Engineer: The target is coactosin-like protein from Pancrustacea. Its site spans several strands, a helix and nearby loops, and we start from an 80-residue minibinder.

Target: MPLMYALNFRAVFKYDGSQVMVAAKGQTFDDFKSQFGDDERAFAYIRLLTGDEMSKRAKFLMVTWVGTGVSPIKKAKMSTDKALVKEVLANFAVELTLESAHELDHEAFLQELVKAGGANYGTGVRE

Starting binder: DDEAARRILKRALRKAKRKLAVVAKKLKKGAGGKRRKRLMKKLREHKQQIYLLWQLLDGAEEGAERMKAYEKKVDAFLNN

Predicted complex (target, then binder):
């Protein structure tokens, strides 16, 4: 089954102790939003379709979630680990750092992908 | 598309394994002190990346099993 049309290709990574682990995947944006809490640290790799019906293109967006209740020490570790995750997940067009649930908005994510032009630095999708 | 994404992930996995092998060889040669601490940190970092890549490629269950087997091989190399 090809993954190119899957709006359900979502990976949420959370900490198990000091180790980053795949924690969830889901098929709806609402299931995705339910993964993030005020006391949690998470990374997310999300695939969205952009463009019109005749020329849809899959784009990837990386989210760094740092709940407002997360301690400074945990924030610092997450900032360090982000570079490691980005080396693995190089194929994304947009990176967002978020802390509030209202920022987890499907249309806002699509607008960020359009604004970036989908052009470059998660390379490979267009070239 | 997912075929291109899988190819990129597989390439990243091979690269991460090569980087880990370099660090493991330096550790086996007997680095000590601060150099050893830096190399152990890099080893841990490359292991983390390999684990994430296997989970993305094969899913959490299969990725964890592959990572467990891989860690045994790395440990055997370092202890031999």
């Amino acid at each position: 089954m090809p993954l190119m049309y899957a709006l359900n290709f979502r990976a949420v990574f959370k900490y198990d102790g000091s180790q980053v682990m795949v924690a969830a995947k889901g098929q709806t944006f609402d299931d995705f939003k339910s993964q993030f809490g005020d006391d949690e640290r998470a990374f997310a790799y999300i695939r969205l379709l952009t463009g019109d019906e005749m020329s849809k293109r899959a784009k990837f967006l990386m989210v760094t979630w740092v709940g407002t209740g997360v301690s400074p020490i945990k924030k610092a570790k997450m900032s360090t680990d982000k570079a490691l995750v980005k080396e693995v997940l190089a194929n994304f067009a947009v990176e967002l750092t978020l802390e509030s649930a209202h920022e987890l908005d499907h249309e806002a994510f699509l607008q960020e992908l359009v604004k970036a032009g989908g052009a470059n630095y998660g390379t490979g999708v267009r070239e | 598309d997912d075929e291109a994404a899988r190819r990129i992930l597989k390439r990243a996995l091979r690269k991460a394994k090569r980087k880990l092998a370099v660090v493991a060889k330096k550790l086996k040669k007997g680095a000590g002190g601060k150099r050893r601490k830096r190399l152990m940190k890099k080893l841990r970092e490359h292991k983390q990346q390999i684990y994430l890549l296997w989970q993305l490629l094969d899913g959490a269950e299969e990725g964890a099993e592959r990572m467990k087997a891989y860690e045994k091989k790395v440990d055997a190399f370092l202890n031999n």

Analyst: The site is largely hydrophobic, with target F13, V20, M21 and V22 on strands and L84, V85 and V88 on the helix, along with charged R10 and E87. All structures and binding effects here are model predictions, not experimental findings.

Engineer: Each round builds on the best design so far, the template. What does the swap Q49V do?

Analyst: Predicted affinity increases sharply, and V49 enters the template. On binder helix 2, glutamine hydrogen-bonds to target E87 and the L84 backbone and touches V88. Valine instead rests against L84 and E87. Meanwhile binder L52 reaches target V88, and binder Q48 gains a hydrogen bond to target Q19. A compact nonpolar side chain may seat the helix better.

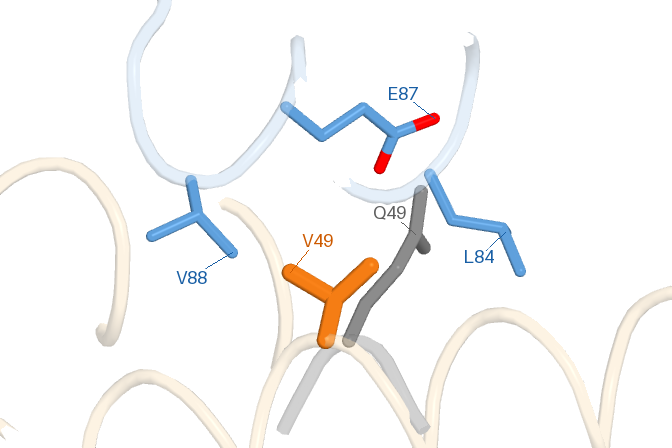
Q49V beside target L84, E87 and V88, with the old side chain gray, the new one orange and target residues blue. Dashes in these pictures mark polar contacts in a single prediction; the text follows the consensus of the predictions, so the two can differ.

Engineer: What about I8H, on helix 1?

Analyst: Computed binding goes up, so H8 is kept. Isoleucine touches target F60, whereas histidine lies against the target loop at L89 and A90. Binder L56 picks up target V88, and binder Q48 trades target Q19 for V20. A flat, polar ring may suit this edge of the site.

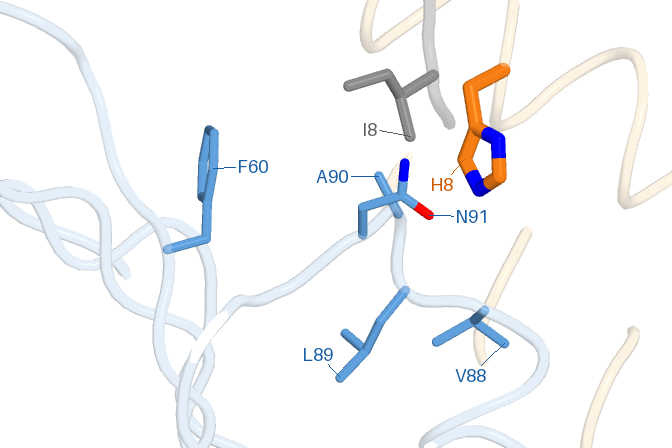
I8H with target F60, L89 and A90.

Engineer: And Q55W, on helix 2?

Analyst: Predicted affinity falls steeply, and Q55 stays. Both side chains touch target M21 and V22, but tryptophan loses the hydrogen bond to the V22 backbone. Binder Q48 also loses target L84, and binder Y51 loses target Q19. The bulky ring probably costs a useful polar contact and disturbs its neighbors.

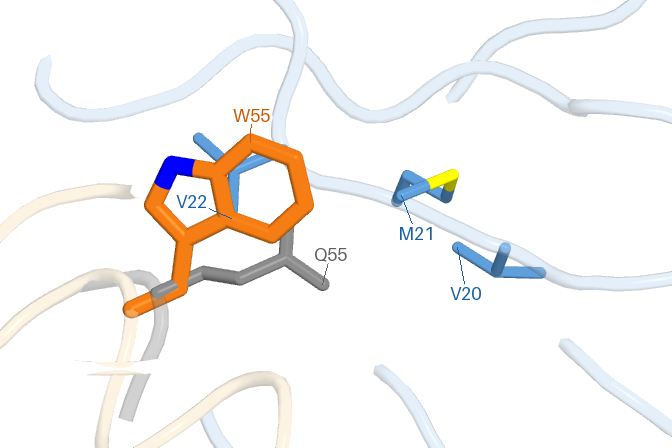
Q55W with target V20, M21 and V22.

Engineer: How does D2Y fare, near the start of helix 1?

Analyst: Computed binding goes down a long way, so the template keeps D2. Aspartate only grazes target R10. Tyrosine contacts target A6, the binder shifts, and its L56 loses target V88. The ring may draw the binder out of position, and losing a negative charge near arginine could also matter.

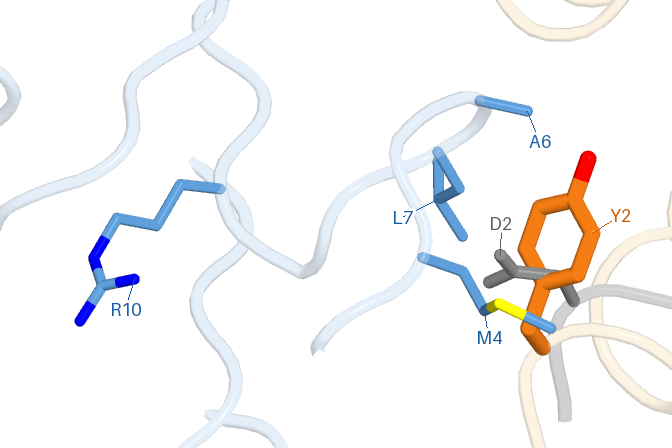
D2Y with target A6 and R10.

Engineer: What happens with Y51L, on helix 2?

Analyst: Predicted affinity rises, and L51 is carried forward. The contact moves from target Q19 to M21. Leucine against methionine is a good hydrophobic pairing, which plausibly explains the gain.

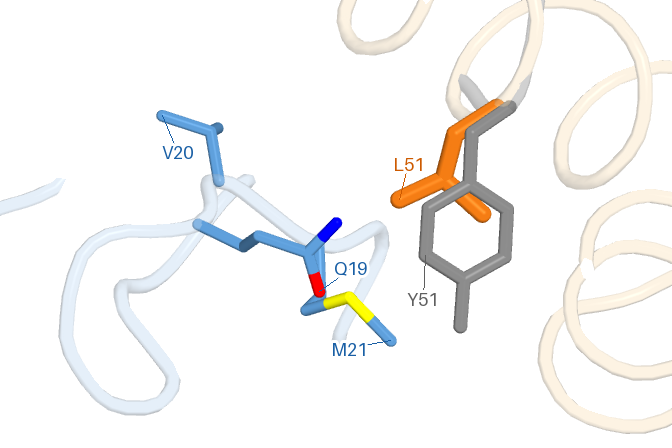
Y51L with target Q19, V20 and M21.

Engineer: And D1N, at the binder's tip?

Analyst: Computed binding is about level, and the template stands. Aspartate has marginal contact with target R10, and asparagine has no lasting partner, so this position seems to contribute little.

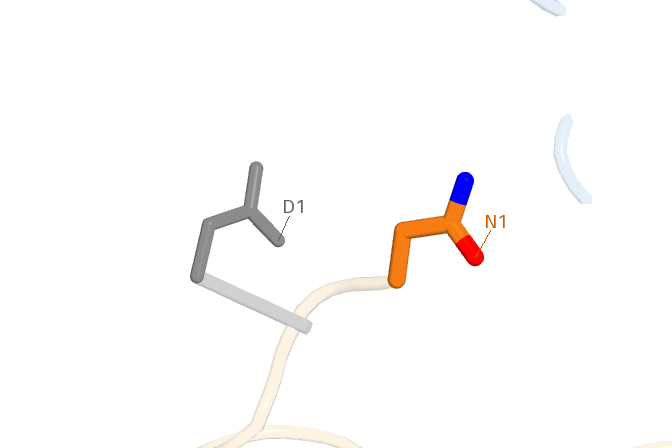
D1N, with the old binder laid onto the new pose and no target residue close enough to draw.

Engineer: What does L52M do, on helix 2?

Analyst: Predicted affinity hardly moves, so L52 remains. Leucine sits among target F13, V20, M21, V85 and V88, bridging strands and helix. Methionine exchanges M21 for L84 and keeps the rest, apparently filling the space equally well.

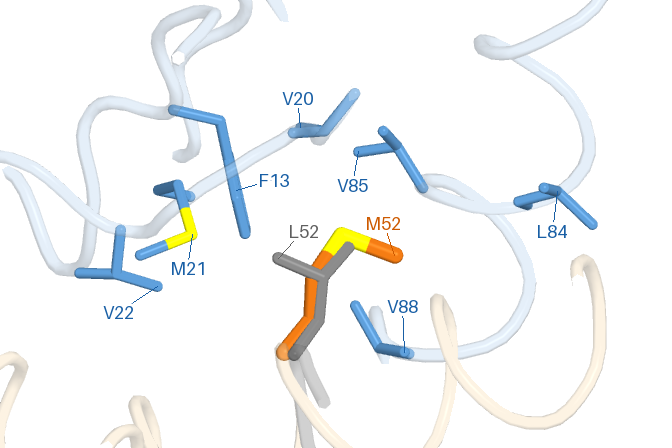
L52M among target F13, V20, M21, L84, V85 and V88.

Engineer: How about E45V, earlier on that helix?

Analyst: Predicted affinity decreases greatly, and E45 is retained. Glutamate leans on target L84. Valine touches both L84 and V85, but the binder adopts a different pose. Those contacts alone don't explain the loss. Valine may favor a competing arrangement, or suit this stretch of helix poorly.

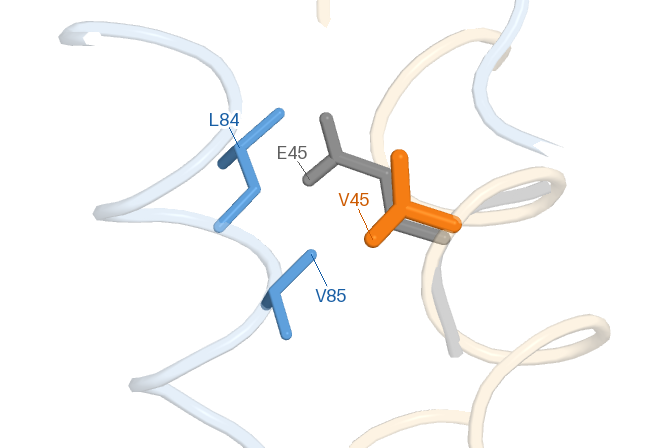
E45V with target L84 and V85, the old binder laid onto the new pose.

Engineer: What comes of A5E/K41Q/L53D together?

Analyst: Computed binding goes up, and all three join the template. On helix 1, A5 hardly reaches target R10, while E5 forms a salt bridge with it. On helix 2, position 41 has no stable target contact either way, and D53 gives up most of leucine's contact with target V88. Binder H8 and L9 now meet V88, and H8 hydrogen-bonds to the target E87 backbone. Helix 1 may sit more snugly, but no single swap can take the credit.

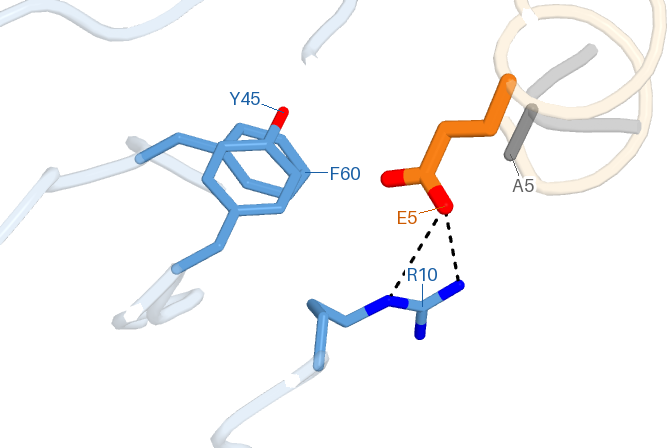
A5E with target R10, Y45 and F60.

Engineer: And the combination E5K/L51I/L56F?

Analyst: Predicted affinity falls heavily, and none is kept. Lysine loses the salt bridge to target R10 and only skims Y45 and N91. Position 51 moves from target M21 to Q19. On helix 2, F56 adds target A11 and L89 to leucine's F13, V22 and V88. However, binder H8 loses target V88 and its hydrogen bonds to the E87 and L89 backbones. Charge repulsion or crowding could be responsible, but this round cannot separate the swaps.

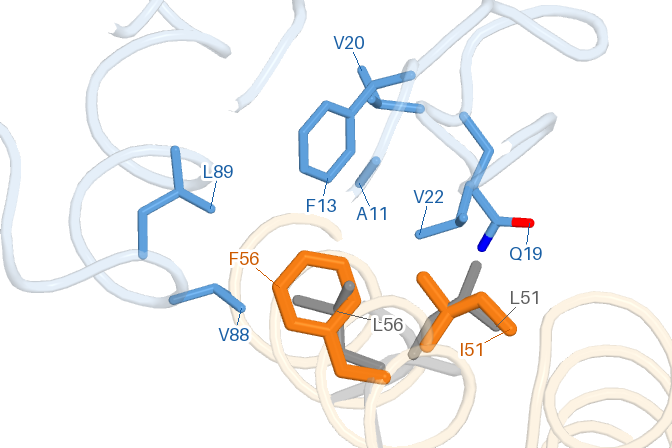
L56F and L51I with target A11, F13, Q19, V22, V88 and L89.

Engineer: What about A60K, on helix 3?

Analyst: There is little change in computed binding, so A60 stays. Alanine touches target V22. Lysine adds contact with target A23 and a hydrogen bond to its backbone, perhaps too exposed to solvent to count for much.

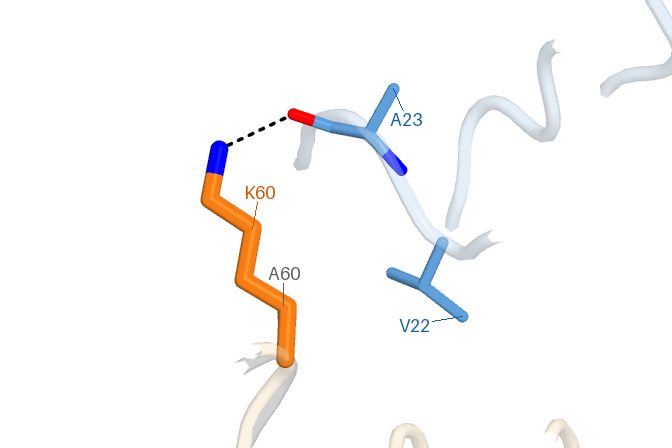
A60K with target V22 and A23.

Engineer: How does D53T compare?

Analyst: Predicted affinity holds roughly steady, and the template keeps D53. Threonine rests on target V88, which aspartate scarcely reaches. Neither that contact nor the negative charge appears decisive.

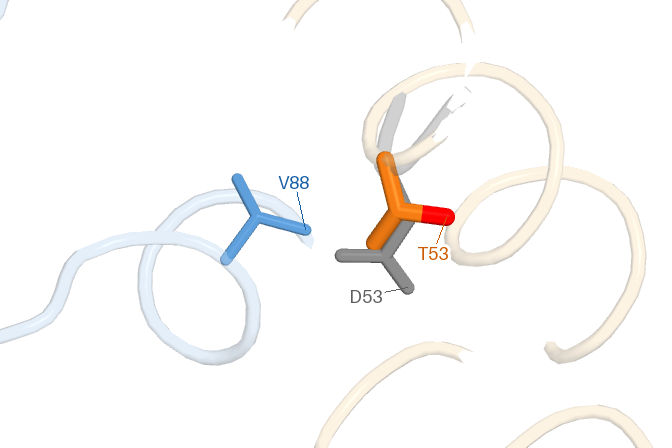
D53T with target V88.

Engineer: And L52A?

Analyst: Computed binding goes down sharply, so leucine stays. Alanine keeps only target V88, losing F13, V20, M21 and V85. Binder D53 gains contact with V88, but the small methyl group probably leaves a hollow in the middle of the interface.

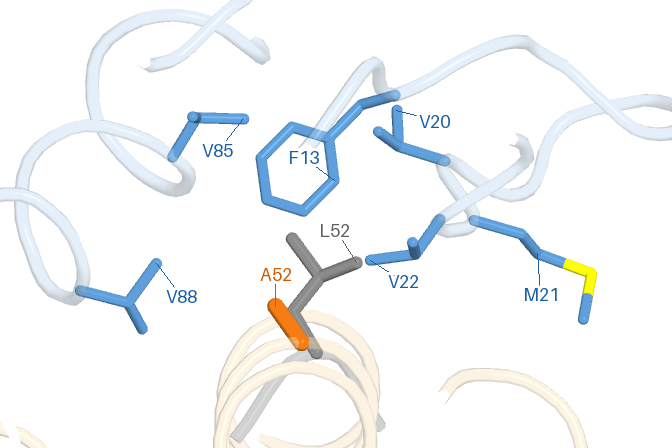
L52A among target F13, V20, M21, V85 and V88.

Engineer: What does L52M do on the current template?

Analyst: Again predicted affinity is essentially unchanged, and L52 remains. Methionine makes the same trade of target M21 for L84. Set beside alanine, this suggests that hydrophobic bulk matters more here than exact shape.

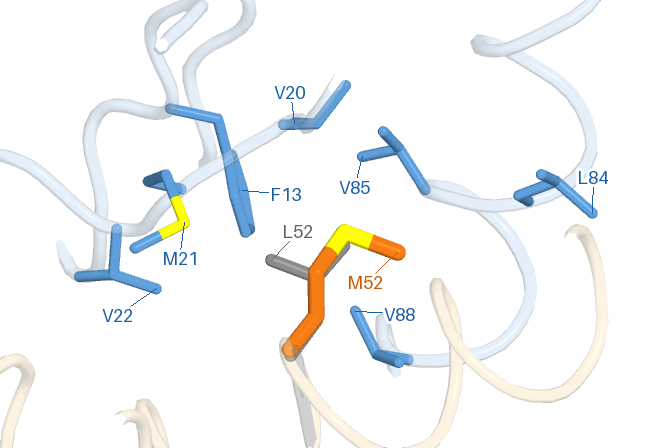
L52M with target F13, V20, M21, L84, V85 and V88.

Engineer: How about A60M?

Analyst: Computed binding stays about the same, as does the choice of alanine. Like lysine, methionine extends from target V22 to A23, so extra reach at this rim seems to offer little.

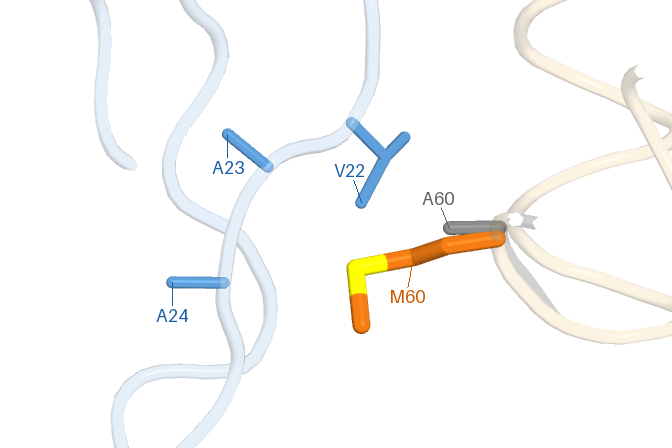
A60M with target V22, A23 and A24.

Engineer: And E5M?

Analyst: Predicted affinity barely changes, and E5 is retained. Methionine gives up the salt bridge with target R10 and lies against target Y45. One contact may compensate for the other, or neither may matter much. Either way, the salt bridge looks dispensable.

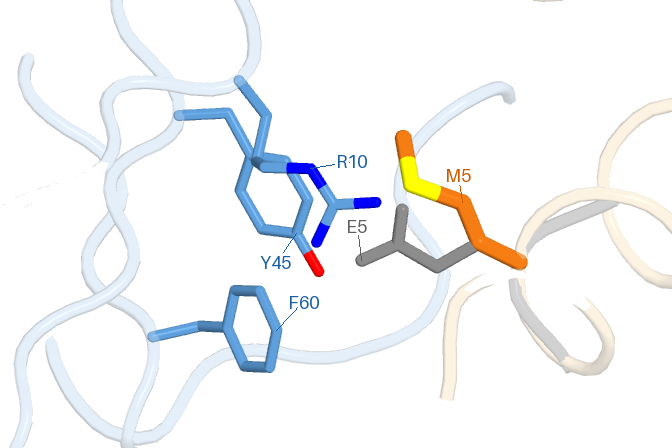
E5M with target R10, Y45 and F60.

Engineer: Which design ranks best overall?

Analyst: The one carrying A5E/I8H/K41Q/Q49V/Y51L/L53D. Its predicted affinity is far above that of the start, and its interface is modelled with confidence.

Final binder: DDEAERRHLKRALRKAKRKLAVVAKKLKKGAGGKRRKRLMQKLREHKQVILLDWQLLDGAEEGAERMKAYEKKVDAFLNN

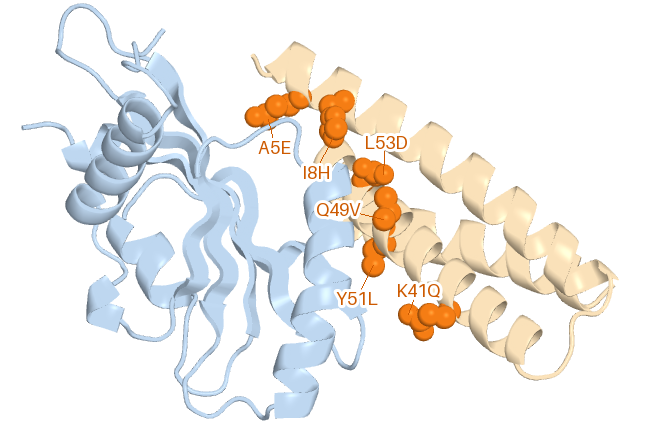
The whole final complex, with the target pale blue, the binder pale orange and side chains that differ from the start as orange spheres.

Engineer: So what does this target want from a binder?

Analyst: The predictions favor a hydrophobic face on helix 2, centered on leucine or methionine at 52, against target F13, V20, V85 and V88. Around it go valine at 49 against target L84 and leucine at 51 against target M21. Binder L56 also covers target F13, V22 and V88, though it is never varied alone.

Polar side chains hold the target's backbone at the edges. Binder Q48 and Q55 hydrogen-bond to target V20 and V22, and binder H8 to target E87 and L89. Binder D2 and E5 pair with target R10, although methionine serves about as well at 5. Binder positions 1, 53 and 60 tolerate the single swaps tried.

The predictions disfavor alanine at 52, tryptophan at 55 and the combination E5K/L51I/L56F, as well as tyrosine at 2 and valine at 45, both of which move the binder on its target.